A minibinder against an Aquidulcibacter RelE/ParE family toxin

The starting design is a 63-residue helical minibinder that rests its first two helices against a mostly helical patch of its target, a type II toxin-antitoxin system RelE/ParE family toxin from Aquidulcibacter. All structures here are computed, and every statement about binding is a prediction drawn from a modeled interface, with nothing measured.

Target sequence: MKLSWTHQAFGDREAILDHIARDNAIAAVETDDLIVAAVENLLVFPMMGRLGRVAGTRELVVAKSDYIVAYRLADQHQEVVILCVIHGAQQWPEMME

Starting design: MTFREKLEAMSRQMLEKGVPESRIVSVLARFVLVLGPREPEWAGVTDEELAELVREVRRRMAQ

This is the structural model for those sequences.
């Protein structure tokens, strides 16, 4: 299983780290750890994310954080491509019942 | 602000909170890993080199 980060996704990761570090460098690293752990779980369970807002994508909520990883599967599901990392305030509405 | 100045500012922040040097170094190493590819002078920096940066910051805070 191969993992890659798009330019956008890596930039999101950098921006998150920088933003949090202005006030708390330790919290910034802890948040990055959670994001990395979630992404690594996709290498074991590539379909665990929900179907994403954009056709052909999936989204995984990063546990214990306010972030969501958007990704796609490529190369006959031999590759996980991280498309972006977004703040949970942009979460899609859940369907009632 | 240069990347070195950013690392120094984070070191000062953590030193003021009483964070042990080894923990500070691990935090800085993560920043170098993620942000450092845009900074060629930091490519290949070692934990020992980061520890010396932290000690220099500590010395300046004591002045």
């Amino acid at each position: 299983m191969k993992l890659s980060w798009t330019h956008q996704a890596f930039g999101d990761r950098e921006a998150i780290l920088d933003h949090i570090a202005r006030d708390n460098a330790i919290a910034a690293v802890e948040t990055d750890d959670l994001i990395v752990a979630a992404v690594e779980n996709l290498l074991v369970f590539p379909m665990m994310g929900r179907l994403g807002r954009v056709a052909g994508t999936r989204e995984l909520v990063v546990a214990k954080s306010d972030y969501i990883v958007a990704y796609r599967l490529a190369d006959q599901h031999q590759e996980v491509v991280i498309l972006c990392v977004i703040h949970g305030a942009q979460q899609w509405p859940e369907m009632m019942e | 602000m240069t990347f070195r100045e950013k690392l120094e500012a984070m070191s000062r922040q953590m030193l003021e909170k009483g964070v042990p040097e080894s923990r500070i170094v691990s935090v800085l190493a993560r920043f170098v890993l993620v942000l450092g590819p845009r900074e060629p002078e930091w490519a290949g920096v070692t934990d020992e080199e980061l520890a010396e940066l932290v000690r220099e910051v500590r010395r300046r805070m004591a002045q």

From the binder's first helix and the following loop, M10, M14 and V19 cover target A25 and I26, while Q13 hydrogen bonds to the backbone of A25. On the second helix, V27, F31, V34 and L35 form a nonpolar strip running from target A25 and V29 across L17 to E14. Salt bridges join binder K6 to target D18, R23 to E30, R30 to D32 and D33, and R38 to E14.

Each candidate is made from the template, the best design so far, and compared with it. Mutations are always in the binder.

Under M10V+L33E, the predicted affinity of the starting design moves upward. The shorter V10 still lies against target A25, and position 33 has no steady target contact as either leucine or glutamate. Elsewhere, binder Q13 gains contact with target N24, and binder R23 with target I26. A smaller residue at 10 may let these neighbors settle closer, though the two mutations cannot be separated. This candidate becomes the template.

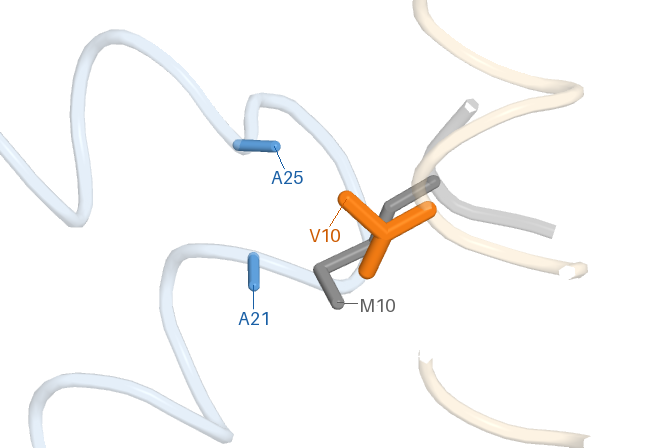
M10V near target A21 and A25, with the old side chain gray, the new one orange and target residues blue. The close-ups each come from a single predicted structure, whose polar contacts are dashed; only those that persist from model to model count as bonds in the text.

The thing to know about K17Y+V34G is that it greatly weakens the predicted interaction, leaving no reliable pose. In the template, K17 hydrogen bonds to the backbone of target D23, and V34 sits against target R13, E14 and L17. Glycine removes that packing side chain and tends to destabilize helices, a plausible cause, although the tyrosine may contribute.

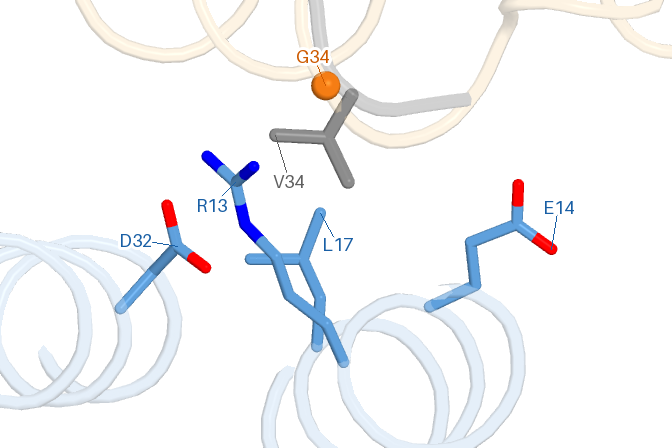
V34G laid onto the template's pose, with target R13, E14, L17 and D32.

Following Q13W+F31Y, the binder is expected to bind far less tightly. Q13 gives up hydrogen bonds to the backbone of target A21, R22 and A25, and the tryptophan only leans on R22. F31 lies among target L17, A21, A25 and V29, whereas Y31 keeps L17 and hydrogen bonds to D18. The pose shifts, and binder V19, V34 and L35 lose nonpolar contacts. The new polar bonds apparently cannot pay for the disturbed fit.

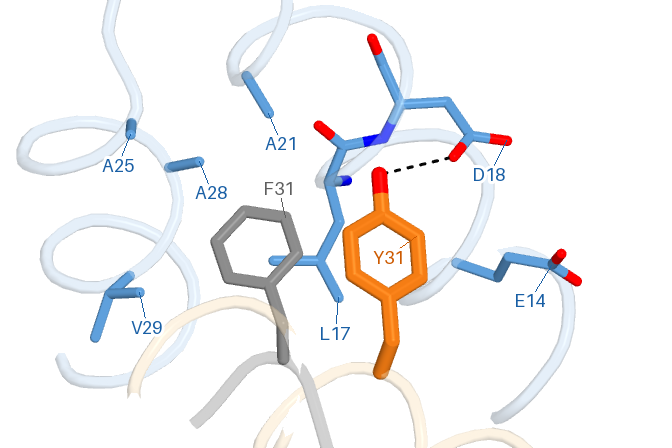
F31Y among target E14, L17, D18, A21, A25, A28 and V29.

With R30Y+R38D, the modeled binder holds the target less firmly. Y30 still touches target V29, adds L17 and hydrogen bonds to D32 and D33, but a neutral ring cannot reproduce arginine's salt bridges to those aspartates. D38 loses the bridge to target E14, and binder V27 comes away from A25 and V29. Removing positive charge opposite an acidic surface is a likely cost.

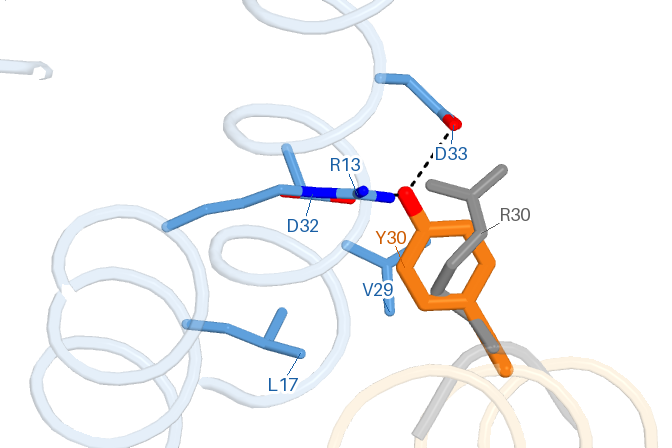
R30Y beside target R13, L17, V29, D32 and D33.

Under R23Y+R30Y, predicted affinity drops sharply, and the model cannot place the binder with confidence. The mutations replace the arginine that rests on target I26 and the one that pairs with D32 and D33. Since R30Y still allows a pose when combined with R38D, the tyrosine at 23 may add damage of its own.

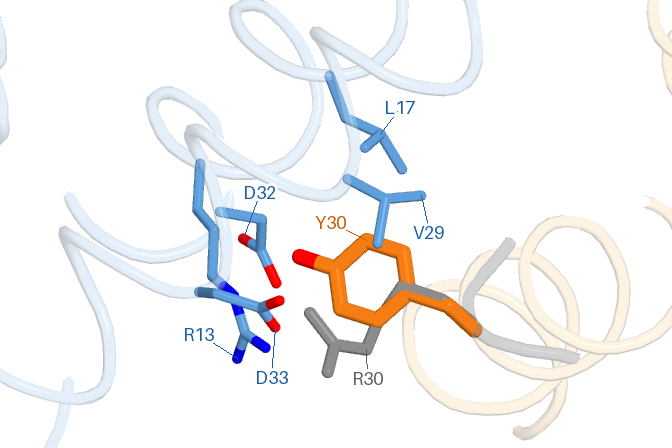
R30Y superimposed on the template's pose, with target R13, L17, V29, D32 and D33.

The thing to know about Q13K+F31M is that it severely weakens the computed interaction. No dependable pose emerges. Lysine lacks the amide that lets Q13 both donate and accept hydrogen bonds along the target backbone, and methionine lacks the flat ring that F31 sets between target L17 and V29. Either loss could be responsible.

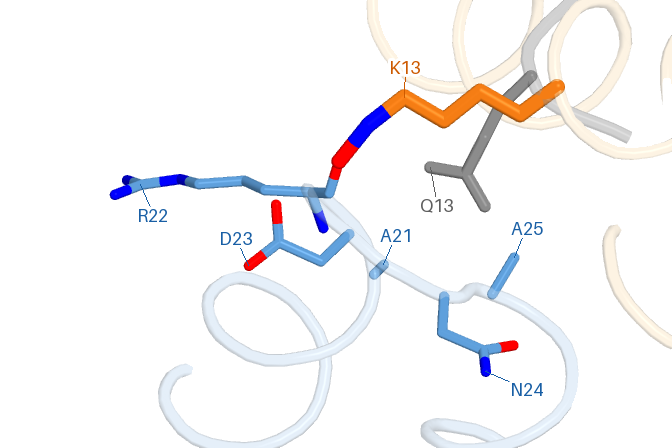
Q13K near target A21, R22, D23, N24 and A25.

Following F31M+V34I, binding is predicted to be much looser. M31 only grazes target L17 and V29, and no longer reaches A21 or A25. I34 keeps L17 but trades R13 and E14 for D32, while binder V27 loses V29. The second helix appears to sit poorly when the ring is gone and its neighbor is enlarged.

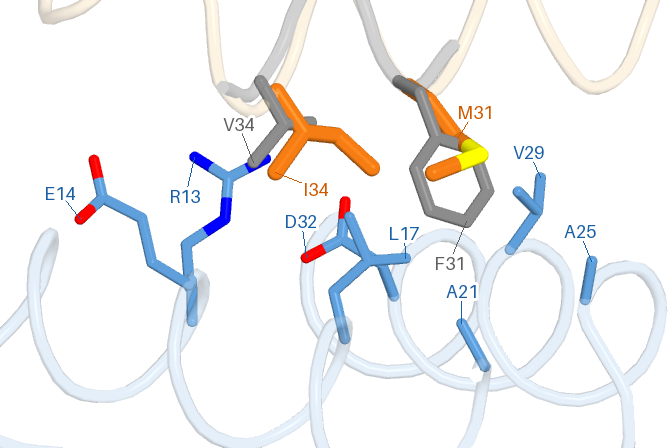
F31M and V34I facing target R13, E14, L17, A21, A25, V29 and D32.

With K6E+R30T, the predicted hold is far weaker, and no convincing complex forms in the model. E6 puts a negative charge where lysine pairs with target D18. T30 is short and neutral where arginine reaches target D32 and D33. Together they probably strip away much of the attraction to this acidic face.

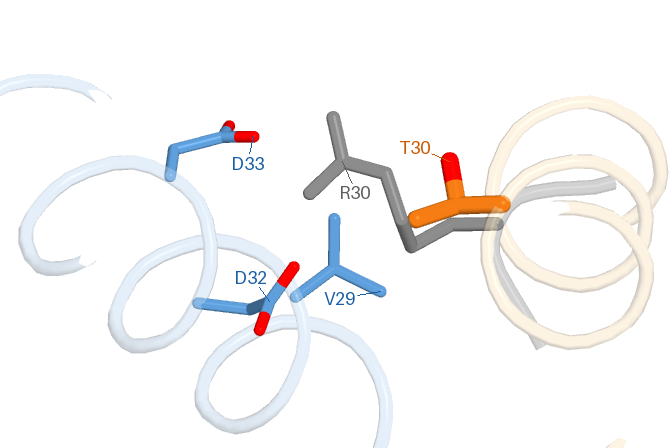
R30T placed on the template's pose, with target V29, D32 and D33.

Under V10A+R38G, computed affinity rises. Alanine only brushes target A25, glycine gives up the salt bridge to E14, and binder Q13 loses its contacts with A21 and N24. The contacts do not explain the gain, but they suggest that neither bulk at 10 nor the bridge from 38 is essential. Position 38 is in a loop, where glycine is more easily accommodated than in a helix. Both mutations pass into the template.

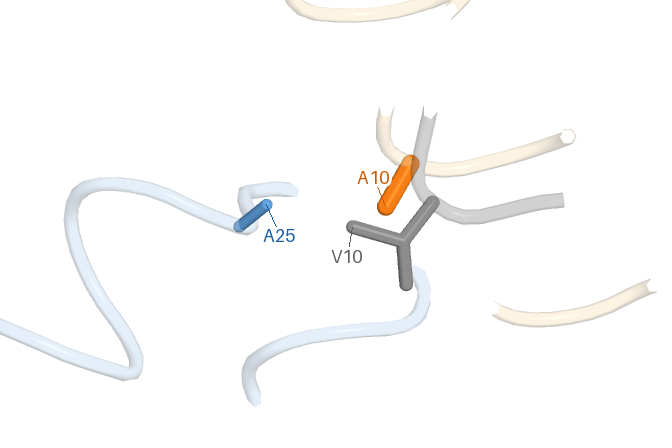
V10A opposite target A25.

The thing to know about M14W+L35H is that it weakens the predicted interaction drastically, with no trustworthy pose. In the template, M14 covers target A25 and I26, and L35 lies along E14, L17 and D18. Tryptophan may be too bulky for the first site, and histidine too polar or rigid for the second.

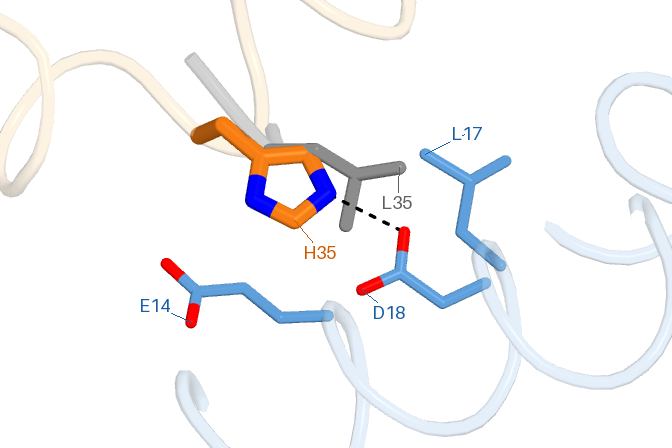
L35H beside target E14, L17 and D18.

Following A10L+F31V, the binder is expected to bind much less tightly, and its position on the target is uncertain. Valine is probably too short to span target L17, A21, A25 and V29 as F31 does. Leucine restores bulk near A25, but the starting design accommodates methionine there, so the missing ring is the stronger suspect.

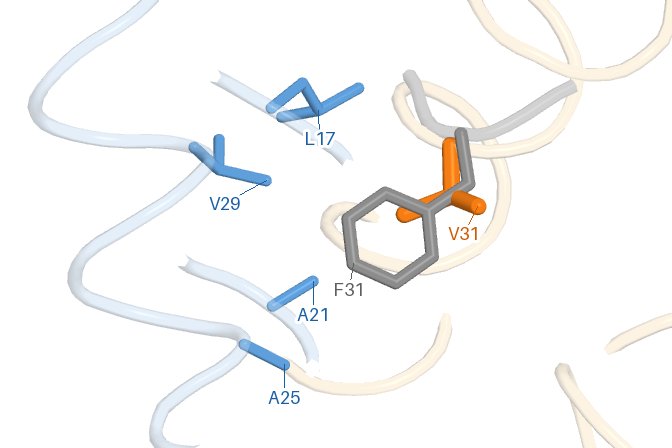
F31V with target L17, A21, A25 and V29.

With R30K+E33Y, the binder's modeled grip is less firm. K30 preserves the salt bridges to target D32 and D33, the packing on V29 and the proximity to positively charged R13. Y33 skims R13, much as E33 skims F10 and R13. The contacts offer little explanation. Arginine's broad guanidinium group may suit the paired aspartates better, or the tyrosine may carry the cost.

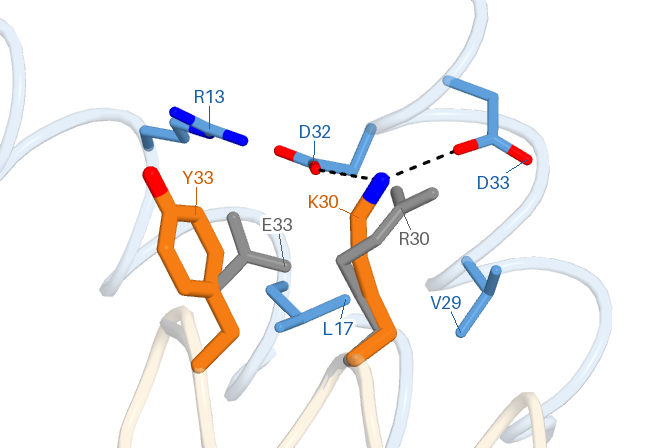
R30K and E33Y near target R13, L17, V29, D32 and D33.

Under A29R+L53F, the predicted affinity moves upward. Neither position, one in the second helix and one in the third, makes steady target contact before or after. Binder Q13 regains its hydrogen bond to the backbone of target A21 and its contact with N24, while binder L35 loses D18. The benefit is presumably indirect, perhaps through how the binder's helices pack. This is the new template.

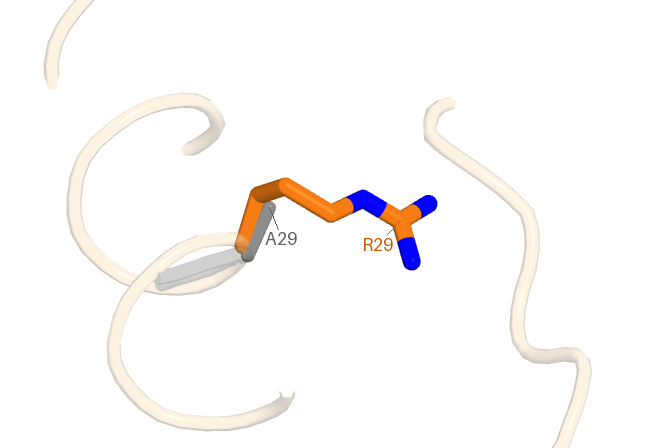
A29R, with no target residue close enough to be drawn.

The thing to know about V19L+V34I is that it substantially weakens the modeled interaction. L19 rests on target I26 just as valine does. I34 leaves R13 and picks up D32, and binder V27 loses V29, all changes also seen with F31M+V34I. The repetition suggests that even one extra carbon at 34 disturbs the seating of the helix, although V34I is never tested alone.

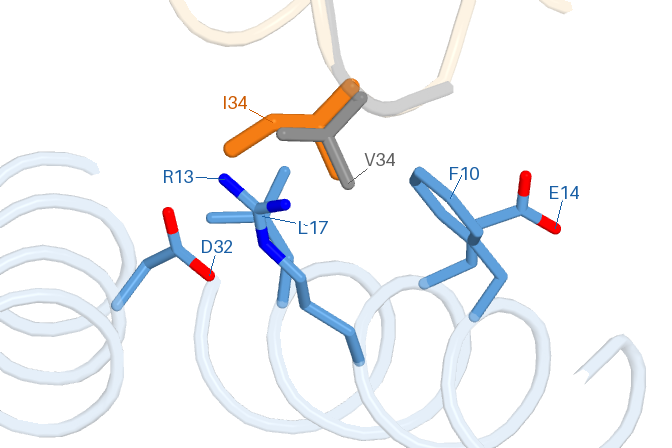
V34I among target F10, R13, E14, L17 and D32.

Following K17F+R23I, the binder is predicted to bind far more loosely. K17 lightly touches target D23 and N24, and R23 lies on I26, but neither replacement keeps a steady contact. Binder Q13 also switches a backbone hydrogen bond from target A21 to D23. Extra hydrophobicity seems to be of little use here if the side chains do not reach the target.

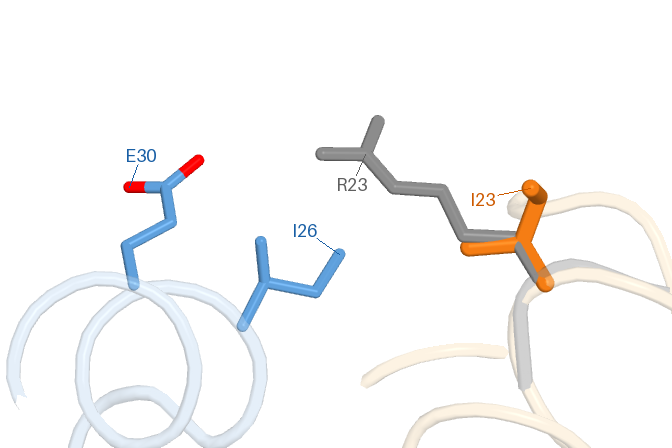
R23I near target I26 and E30.

With R23Q+V27E, the computed hold is much less firm. Q23 makes only glancing contact with target I26, which binder V19 loses as well. E27 keeps V29 but leaves A25. A carboxylate on this nonpolar patch, near acidic target E30, is probably unfavorable, especially with the neighboring arginine removed.

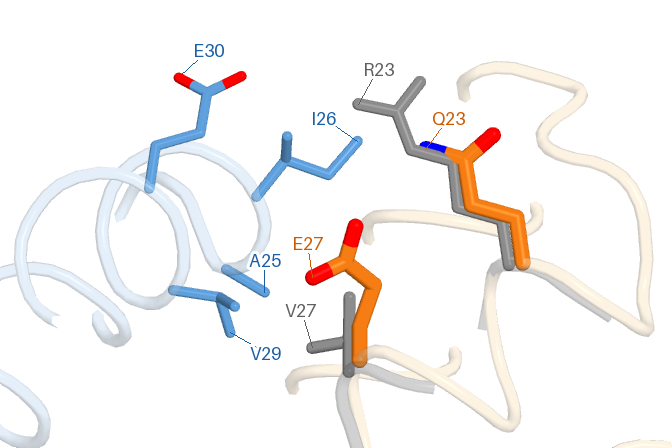
R23Q and V27E facing target A25, I26, V29 and E30.

Under F31W+V34L, predicted affinity falls steeply. W31 touches the same target residues as phenylalanine: L17, A21, A25 and V29. L34 keeps L17 but exchanges R13 and E14 for F10. Both side chains are larger, so crowding is a reasonable inference. Touching the same residues need not mean fitting them equally well.

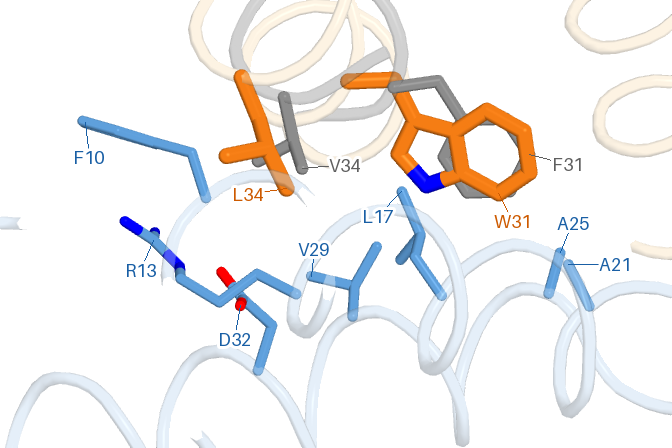
F31W and V34L with target F10, R13, L17, A21, A25, V29 and D32.

The thing to know about K6N+E33I is that it greatly weakens the predicted interaction. The shorter, neutral N6 loses the salt bridge to target D18, and I33 drops a faint contact with F10. Binder Q13 also lets go of A21 and N24. Because position 33 is peripheral with every residue tried, the lost lysine is the likelier cause.

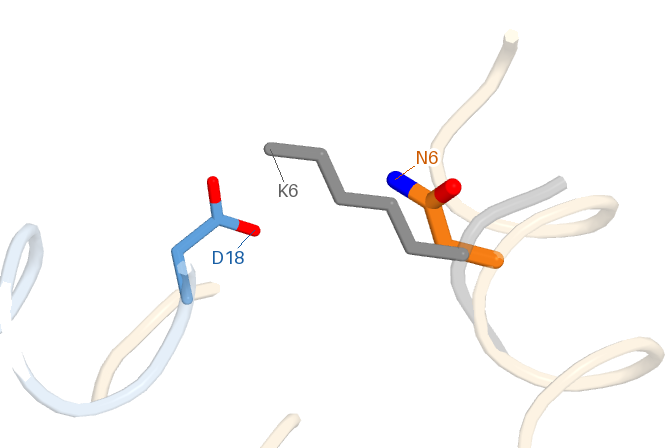
K6N opposite target D18.

The best design overall is the template produced by A29R+L53F. Relative to the start it carries M10A+A29R+L33E+R38G+L53F, has a confidently modeled interface and is predicted to bind far more tightly.

Final design: MTFREKLEAASRQMLEKGVPESRIVSVLRRFVEVLGPGEPEWAGVTDEELAEFVREVRRRMAQ

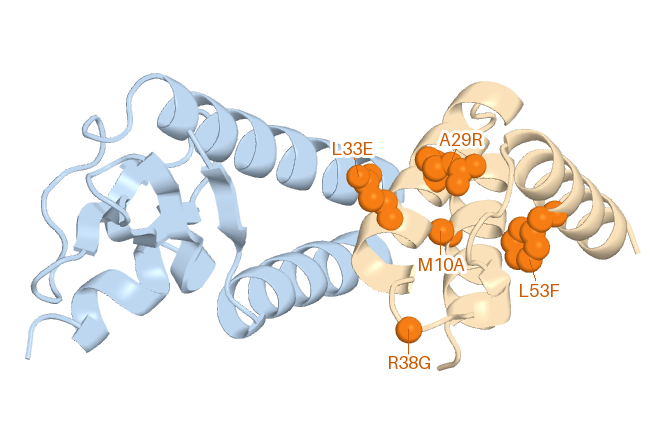
The final complex, with the target pale blue, the binder pale orange and side chains that differ from the start as orange spheres.

The predictions favor a closely fitted nonpolar center, with the caveat that every mutation is tested in a pair. Binder F31 suits the surface formed by target L17, A21, A25 and V29, and V34 suits the space beside R13, E14 and L17. Candidates with smaller or larger residues at either position all fare much worse. Around them, the favored designs keep nonpolar M14, V19 and V27 over target A25, I26 and V29, and L35 against E14 and L17.

At the edges, the models favor long, positive side chains: K6 for target D18, R30 for D32 and D33, and R23 lying along I26. They also favor the amide of Q13 for bonding to the target backbone at A21 and A25. The things to avoid are resizing 31 or 34, removing charge at 6 or 30, placing an acid at 27, and adding bulky rings at 13 or 14. The predicted gains come from pairs of mutations at the margin or away from the target, with those central residues left in place.